Mutations in a nanobody designed against CyaY

The target is the iron-sulfur cluster assembly protein CyaY from Histophilus somni.

Target sequence: MNIAEYHQNIEQVWLQIEEQLEEQGCDVDCDTQGSVFTITFADRSQIVVNKQEPLLELWLASKAGGFHFAFKNNQWIAQDGKLFWQCLEQACLAHGEQVSFS

Starting nanobody, numbered sequentially along the chain: QVQLQESGGGLVQAGGSLRLSCATSTHLSNINAMAWFRQAPGKEREFVAVLALVVDGADYANSVKNRFTISRDNAKNTVYLQMNSLKPEDTAVYYCAAKRKPGFSPLEGDYDNWGQGTQVTVSS

All structures and changes in binding described here are computed predictions, not measurements.

The first candidate carries D59V in CDR2. The original aspartate rests against target W59 and G66 and hydrogen-bonds to target H68. Predicted binding improves, and this candidate becomes the parent, the best design so far on which further mutations are made. Valine keeps the W59 and G66 contacts and gives up the hydrogen bond. A nonpolar side chain probably suits the tryptophan's surface better than a carboxylate, which is costly to strip of water.

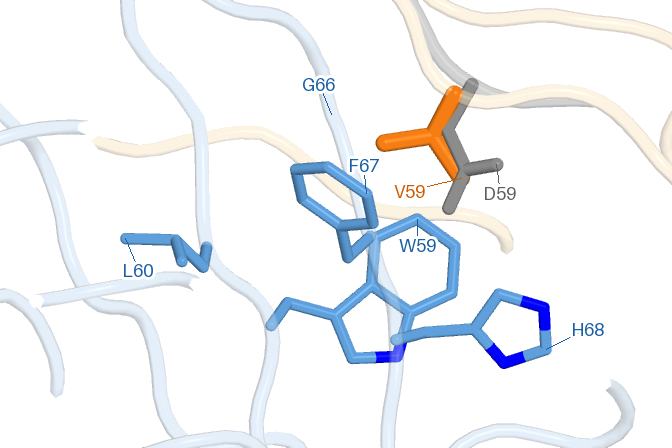
D59V near target W59, G66 and H68, with the old side chain in gray, the new one in orange and target residues in blue. Here and below, any dashes link polar atoms that lie close in one sampled model; the text follows the consensus of the predictions, so the two can differ.

L107V shortens a CDR3 leucine that touches target P54 and L55. Binding is predicted to weaken relative to the parent. Valine still meets P54 but loses L55, and a new backbone hydrogen bond between binder V55 and target K63 does not compensate. Leucine's longer reach may help it cover this nonpolar patch on a target helix.

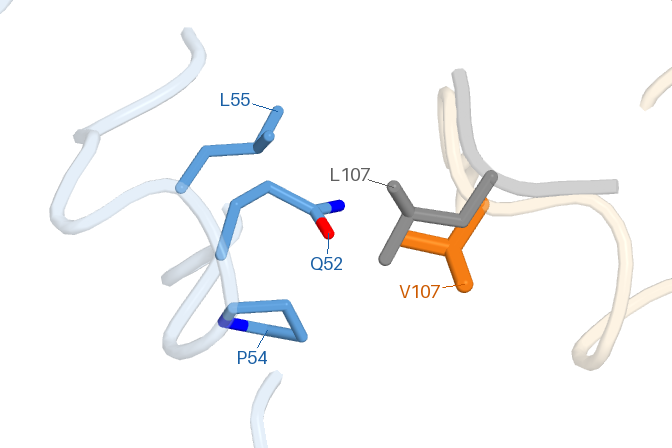
L107V beside target Q52, P54 and L55.

L107K replaces the same leucine, again in contact with target P54 and L55, with lysine. Against the parent, it likely loses on binding by a wide margin. The complex cannot be modelled reliably, so its contacts are unknown, although a charged group would plausibly be a poor match for proline and leucine.

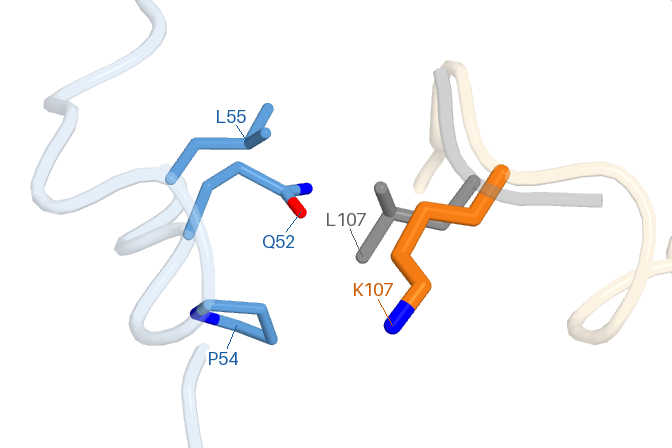
L107K with target Q52, P54 and L55.

The next candidate combines A52L in CDR2 with F104I in CDR3. Binder A52 only grazes target A61, whereas F104 lies across target V48, N50, W59, L60 and A61 and hydrogen-bonds through its backbone to target N50 and Q52. The pair likely ranks above the parent as a binder, and both mutations are carried forward.

The new L52 reaches target V48, while I104 keeps both backbone bonds and the contacts with N50 and W59. Binder N62 gains a hydrogen bond to target H68, and binder L107 loses target L55. The two aliphatic side chains may share the target's strand surface more comfortably, but neither can be credited alone.

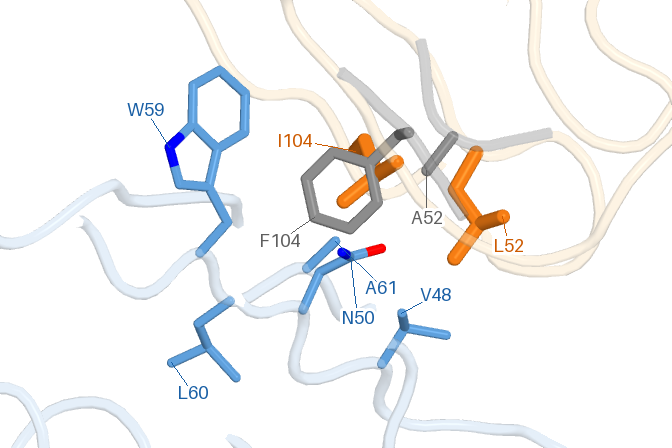
F104I and A52L near target V48, N50, W59, L60 and A61.

V55S and S105V are introduced together. Binder V55, in CDR2, sits against target Q46 and S62, and binder S105, in CDR3, has only marginal contact with target Q52. The pair pushes predicted binding sharply downward. S55 hydrogen-bonds to the backbone of target Q46, V105 settles against target Q52, and binder I104 gains target A61. Losing the valine's nonpolar fit at position 55 may outweigh these gains, though either mutation could be responsible.

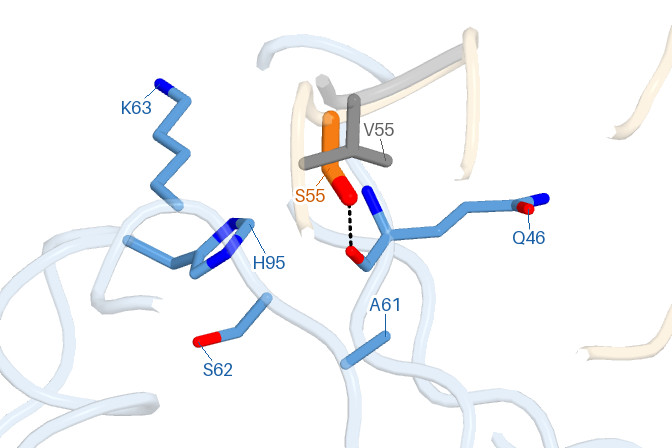
V55S near target Q46, A61, S62 and K63.

L107G removes the side chain of the leucine, which in the current parent touches only target P54. The predicted result is worse binding. Glycine makes no lasting contact with the target. Binder V59 and Y60 pick up target H68 and binder P106 picks up target L55, yet the leucine still seems to matter, either by covering P54 or by steadying the loop.

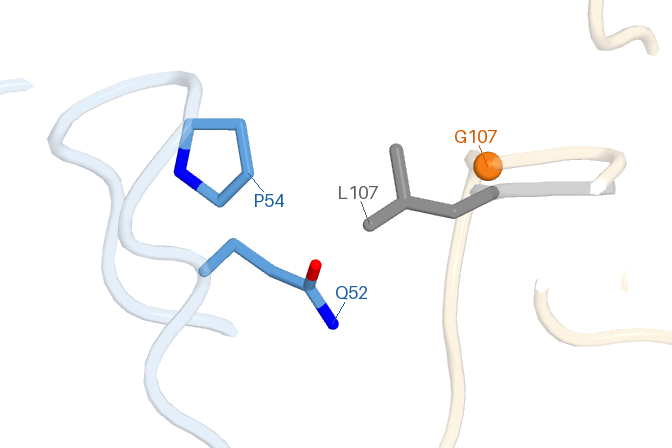
L107G alongside target Q52 and P54.

V55Y and D56E enlarge adjacent CDR2 residues. The valine contacts target Q46 and S62, and the aspartate just brushes S62. Predicted binding worsens greatly. No dependable bound arrangement emerges. Tyrosine may be too bulky for the valine's site, but its effect cannot be separated from that of the glutamate.

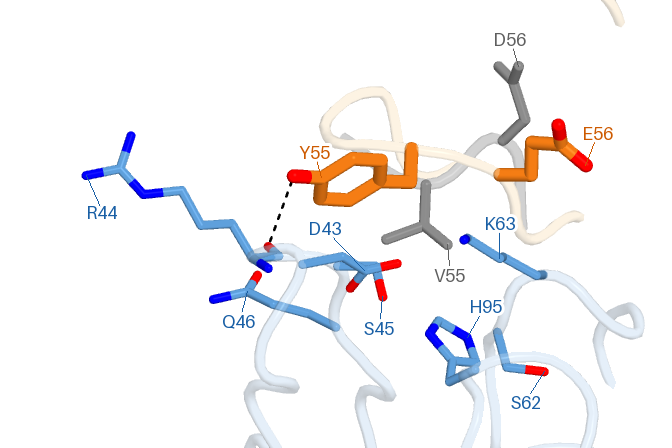
V55Y and D56E with target residues including Q46, S62 and K63.

L52Q puts a polar amide in place of the binder leucine that lies against target V48. Computed binding is weaker than the parent's. Glutamine keeps only faint contact with V48, while binder P106 gains target L55. An amide has no hydrogen bond to make with a valine side chain, so the loss probably reflects a preference for nonpolar residues here.

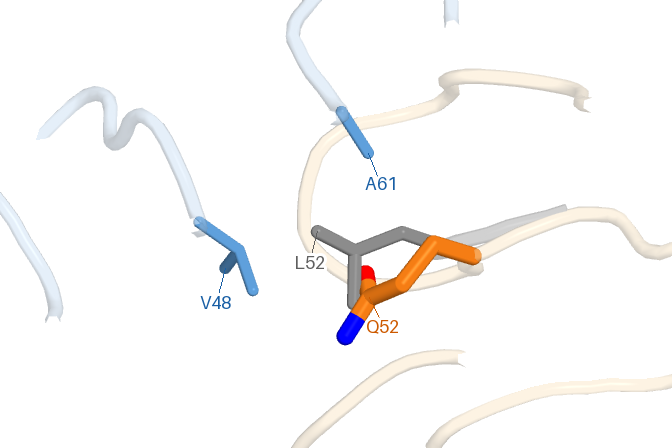
L52Q near target V48 and A61.

S105P alters the CDR3 serine that skims target Q52. This candidate likely loses heavily to the parent on binding. Proline contacts target S35 and K51, and binder Y60 gains a backbone bond to target H68. However, binder L52 loses target V48, binder V55 loses target S62, and binder I104 loses its backbone bond to target N50. The rigid ring probably reshapes the loop and shifts the binder away from these contacts.

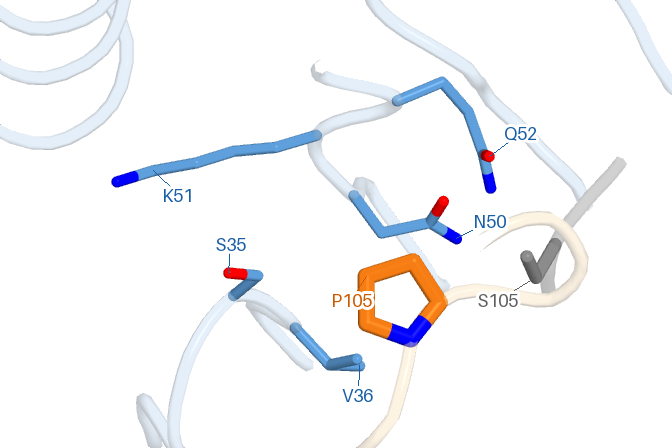
S105P near target S35, N50, K51 and Q52, with the old binder laid onto the new pose.

V55L adds one carbon to the binder valine resting on target Q46 and S62. With it, the binder likely ranks far below the parent. Leucine touches the same two residues, so the contacts do not explain the loss. The site may need the compact, beta-branched shape of valine, since nonpolar character alone is evidently not enough.

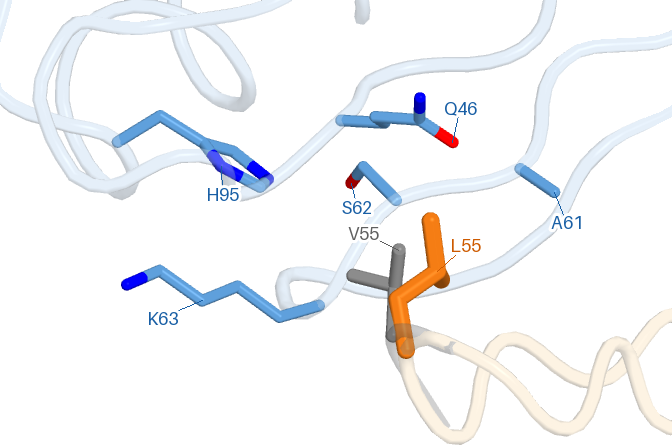
V55L with target Q46, A61, S62 and K63.

G103I adds a side chain to a CDR3 glycine that lies at the edge of contact with target V36, V48 and N50. The mutation moves predicted binding downward. Isoleucine contacts V36 and N50, and gains elsewhere include a salt bridge from binder K65 to target D80. Meanwhile, binder I104 loses its packing against N50, and binder N62 loses its bond to target H68 and its packing against target Q79. The added bulk may displace existing contacts as it makes new ones.

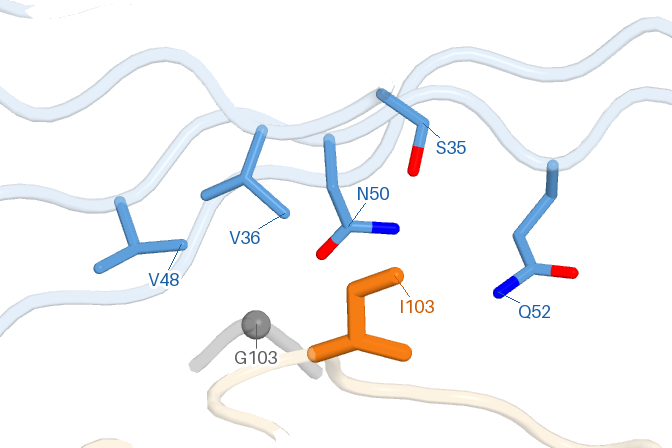
G103I near target V36, V48 and N50.

V59D restores the starting aspartate in place of the binder valine that touches target W59 and G66. In short, predicted binding is much worse. Aspartate keeps both contacts, and binder P102 gains target V36, but binder F47 loses target W59 and binder N62 loses its H68 bond and Q79 packing. The charge seems to unsettle the neighboring framework contacts, consistent with the first candidate.

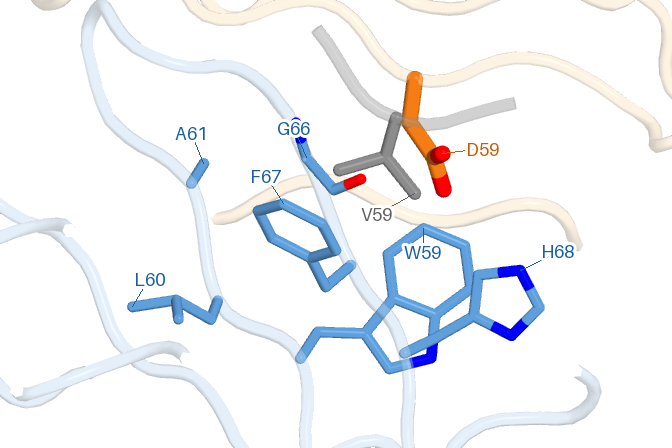
V59D beside target W59, G66 and H68.

A58K replaces a CDR2 alanine whose backbone hydrogen-bonds to the backbone of target G66. Binding worsens in the prediction. The bond disappears and lysine is left with only a glancing contact with G66, although binder L107 regains target L55. Because the lost bond joins two main chains, the long side chain probably acts indirectly by shifting the loop.

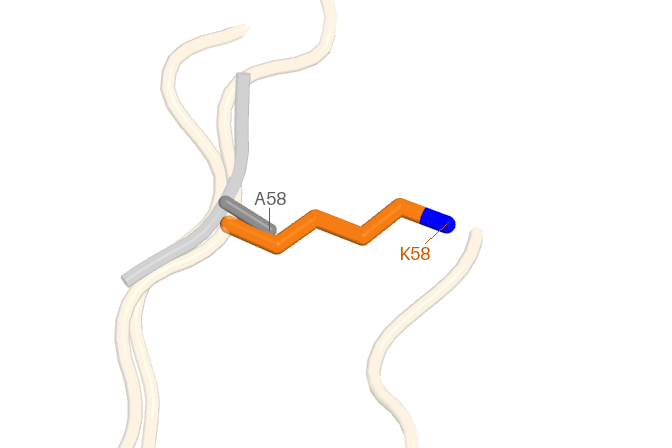
A58K, with no target residue close enough to be drawn.

V59L lengthens the binder valine that contacts target W59 and G66. Predicted binding is weakened relative to the parent. Leucine retains both partners and adds target F67, and binder P106 gains target L55, so the contacts offer no clear explanation. Taken with the aspartate results, this suggests that the position favors a side chain that is compact as well as nonpolar.

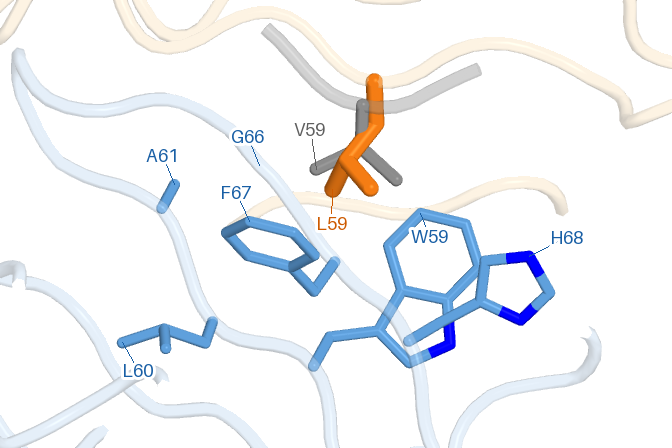
V59L near target W59, G66, F67 and H68.

G57D places an aspartate at a CDR2 glycine that makes only slight contact with target S62. The candidate likely loses to the parent on binding, and by a large margin. Its placement on the target is too uncertain to interpret. The loop may need a backbone conformation that glycine adopts easily, or may lack room for a charged side chain.

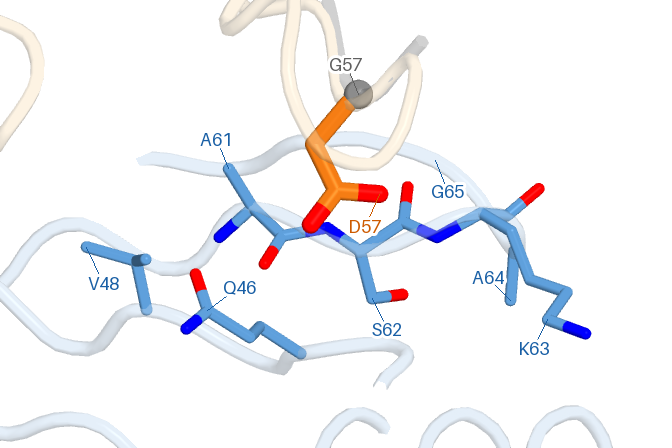
G57D near target A61, S62 and K63, with the variant laid onto the earlier design's pose.

L52V shortens the binder leucine that rests against target V48. With this mutation, the binder likely ranks far above the parent, and the candidate becomes the new parent. Valine contacts target A61 instead. Binder V55 gains a backbone bond to target K63, binder V59 reaches target F67, and binder Y60 gains a backbone bond to target H68. The smaller side chain probably lets CDR2 sit closer to the target while remaining nonpolar, unlike the glutamine tried earlier.

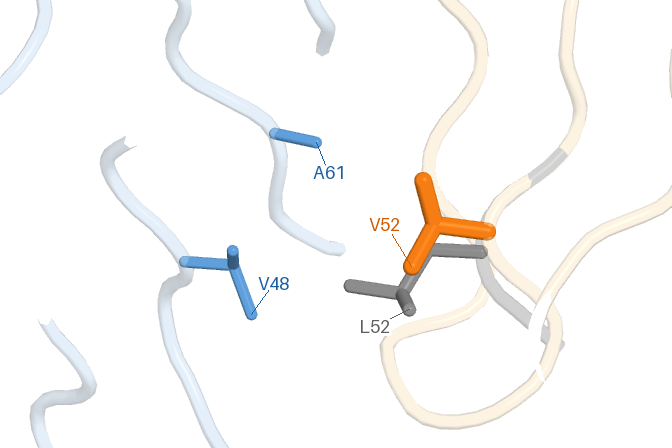
L52V beside target V48 and A61.

I104R changes the CDR3 isoleucine, which in this parent covers target V48, N50, W59, L60 and A61 and makes backbone bonds to target N50 and Q52. It drives predicted binding steeply downward. No trustworthy model of the complex results. A long, charged side chain is probably hard to bury on a largely nonpolar surface that accommodates both phenylalanine and isoleucine.

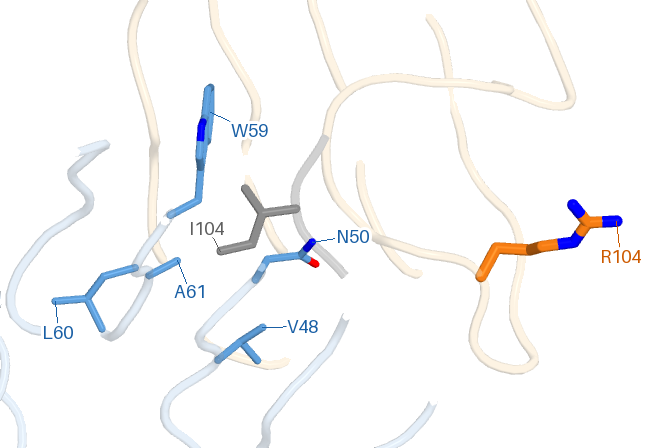
I104R near target V48, N50 and W59, with the variant laid onto the earlier design's pose.

V59D is tested again, now in the parent carrying V52, where binder V59 touches target W59, G66 and F67. Predicted binding is far worse. Aspartate hydrogen-bonds to target H68 and binder L107 regains target L55, but the F67 contact is gone. Binder Y60 and N62 lose their own bonds to H68, and binder F47 again loses target W59. The aspartate's hydrogen bond apparently cannot make up for the disruption around it.

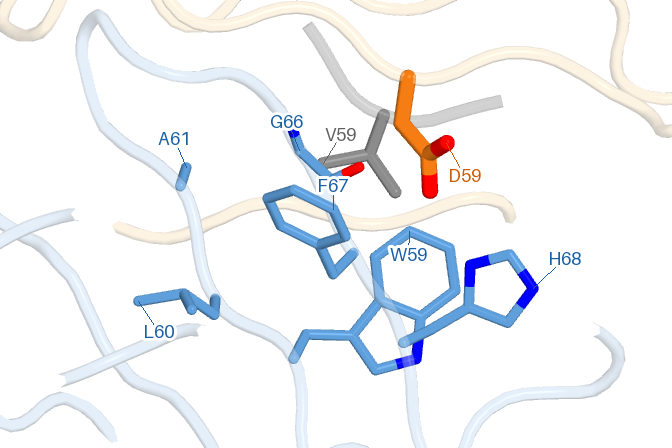
V59D with target W59, G66, F67 and H68.

The best design overall is the L52V candidate, which differs from the start by A52V, D59V and F104I. It is predicted to bind far better than the starting nanobody, and its interface is modelled with confidence.

Final sequence: QVQLQESGGGLVQAGGSLRLSCATSTHLSNINAMAWFRQAPGKEREFVAVLVLVVDGAVYANSVKNRFTISRDNAKNTVYLQMNSLKPEDTAVYYCAAKRKPGISPLEGDYDNWGQGTQVTVSS

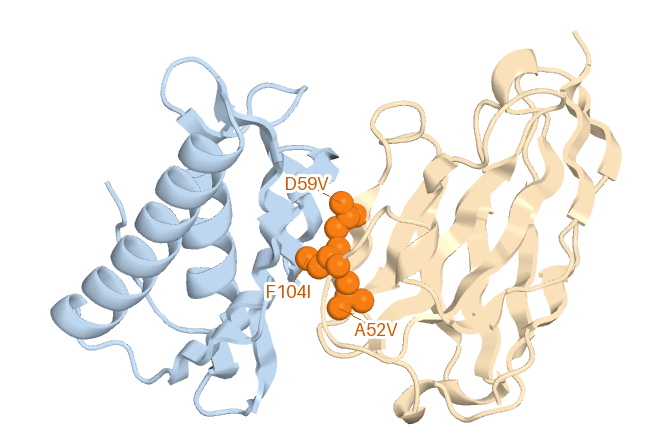
The final complex, with the target in pale blue, the binder in pale orange and the side chains that differ from the start as orange spheres.

The predictions favor a binder that covers the target's strand surface around V48, W59 and A61 with closely fitting nonpolar side chains. Valine is preferred at binder positions 52, 55 and 59, with leucine doing worse at each. Isoleucine serves at binder position 104, although its advantage over phenylalanine is not isolated. Binder F47 and P106 also rest on target W59, and leucine is the best residue tried at binder position 107, against target P54.

Backbone hydrogen bonds hold this patch in place, from binder V55, A58 and Y60 to target K63, G66 and H68, respectively, and from binder I104 to target N50 and Q52. Framework side chains add polar contacts, binder N62 with target H68 and Q79 and binder K65 with target D80. The predictions favor keeping binder G57, A58, G103 and S105, and avoiding charge at binder positions 57, 58, 59, 104 and 107, a polar amide at 52 and proline at 105. Extra bulk that adds a contact is not enough, and the largest predicted gain comes from making a side chain smaller.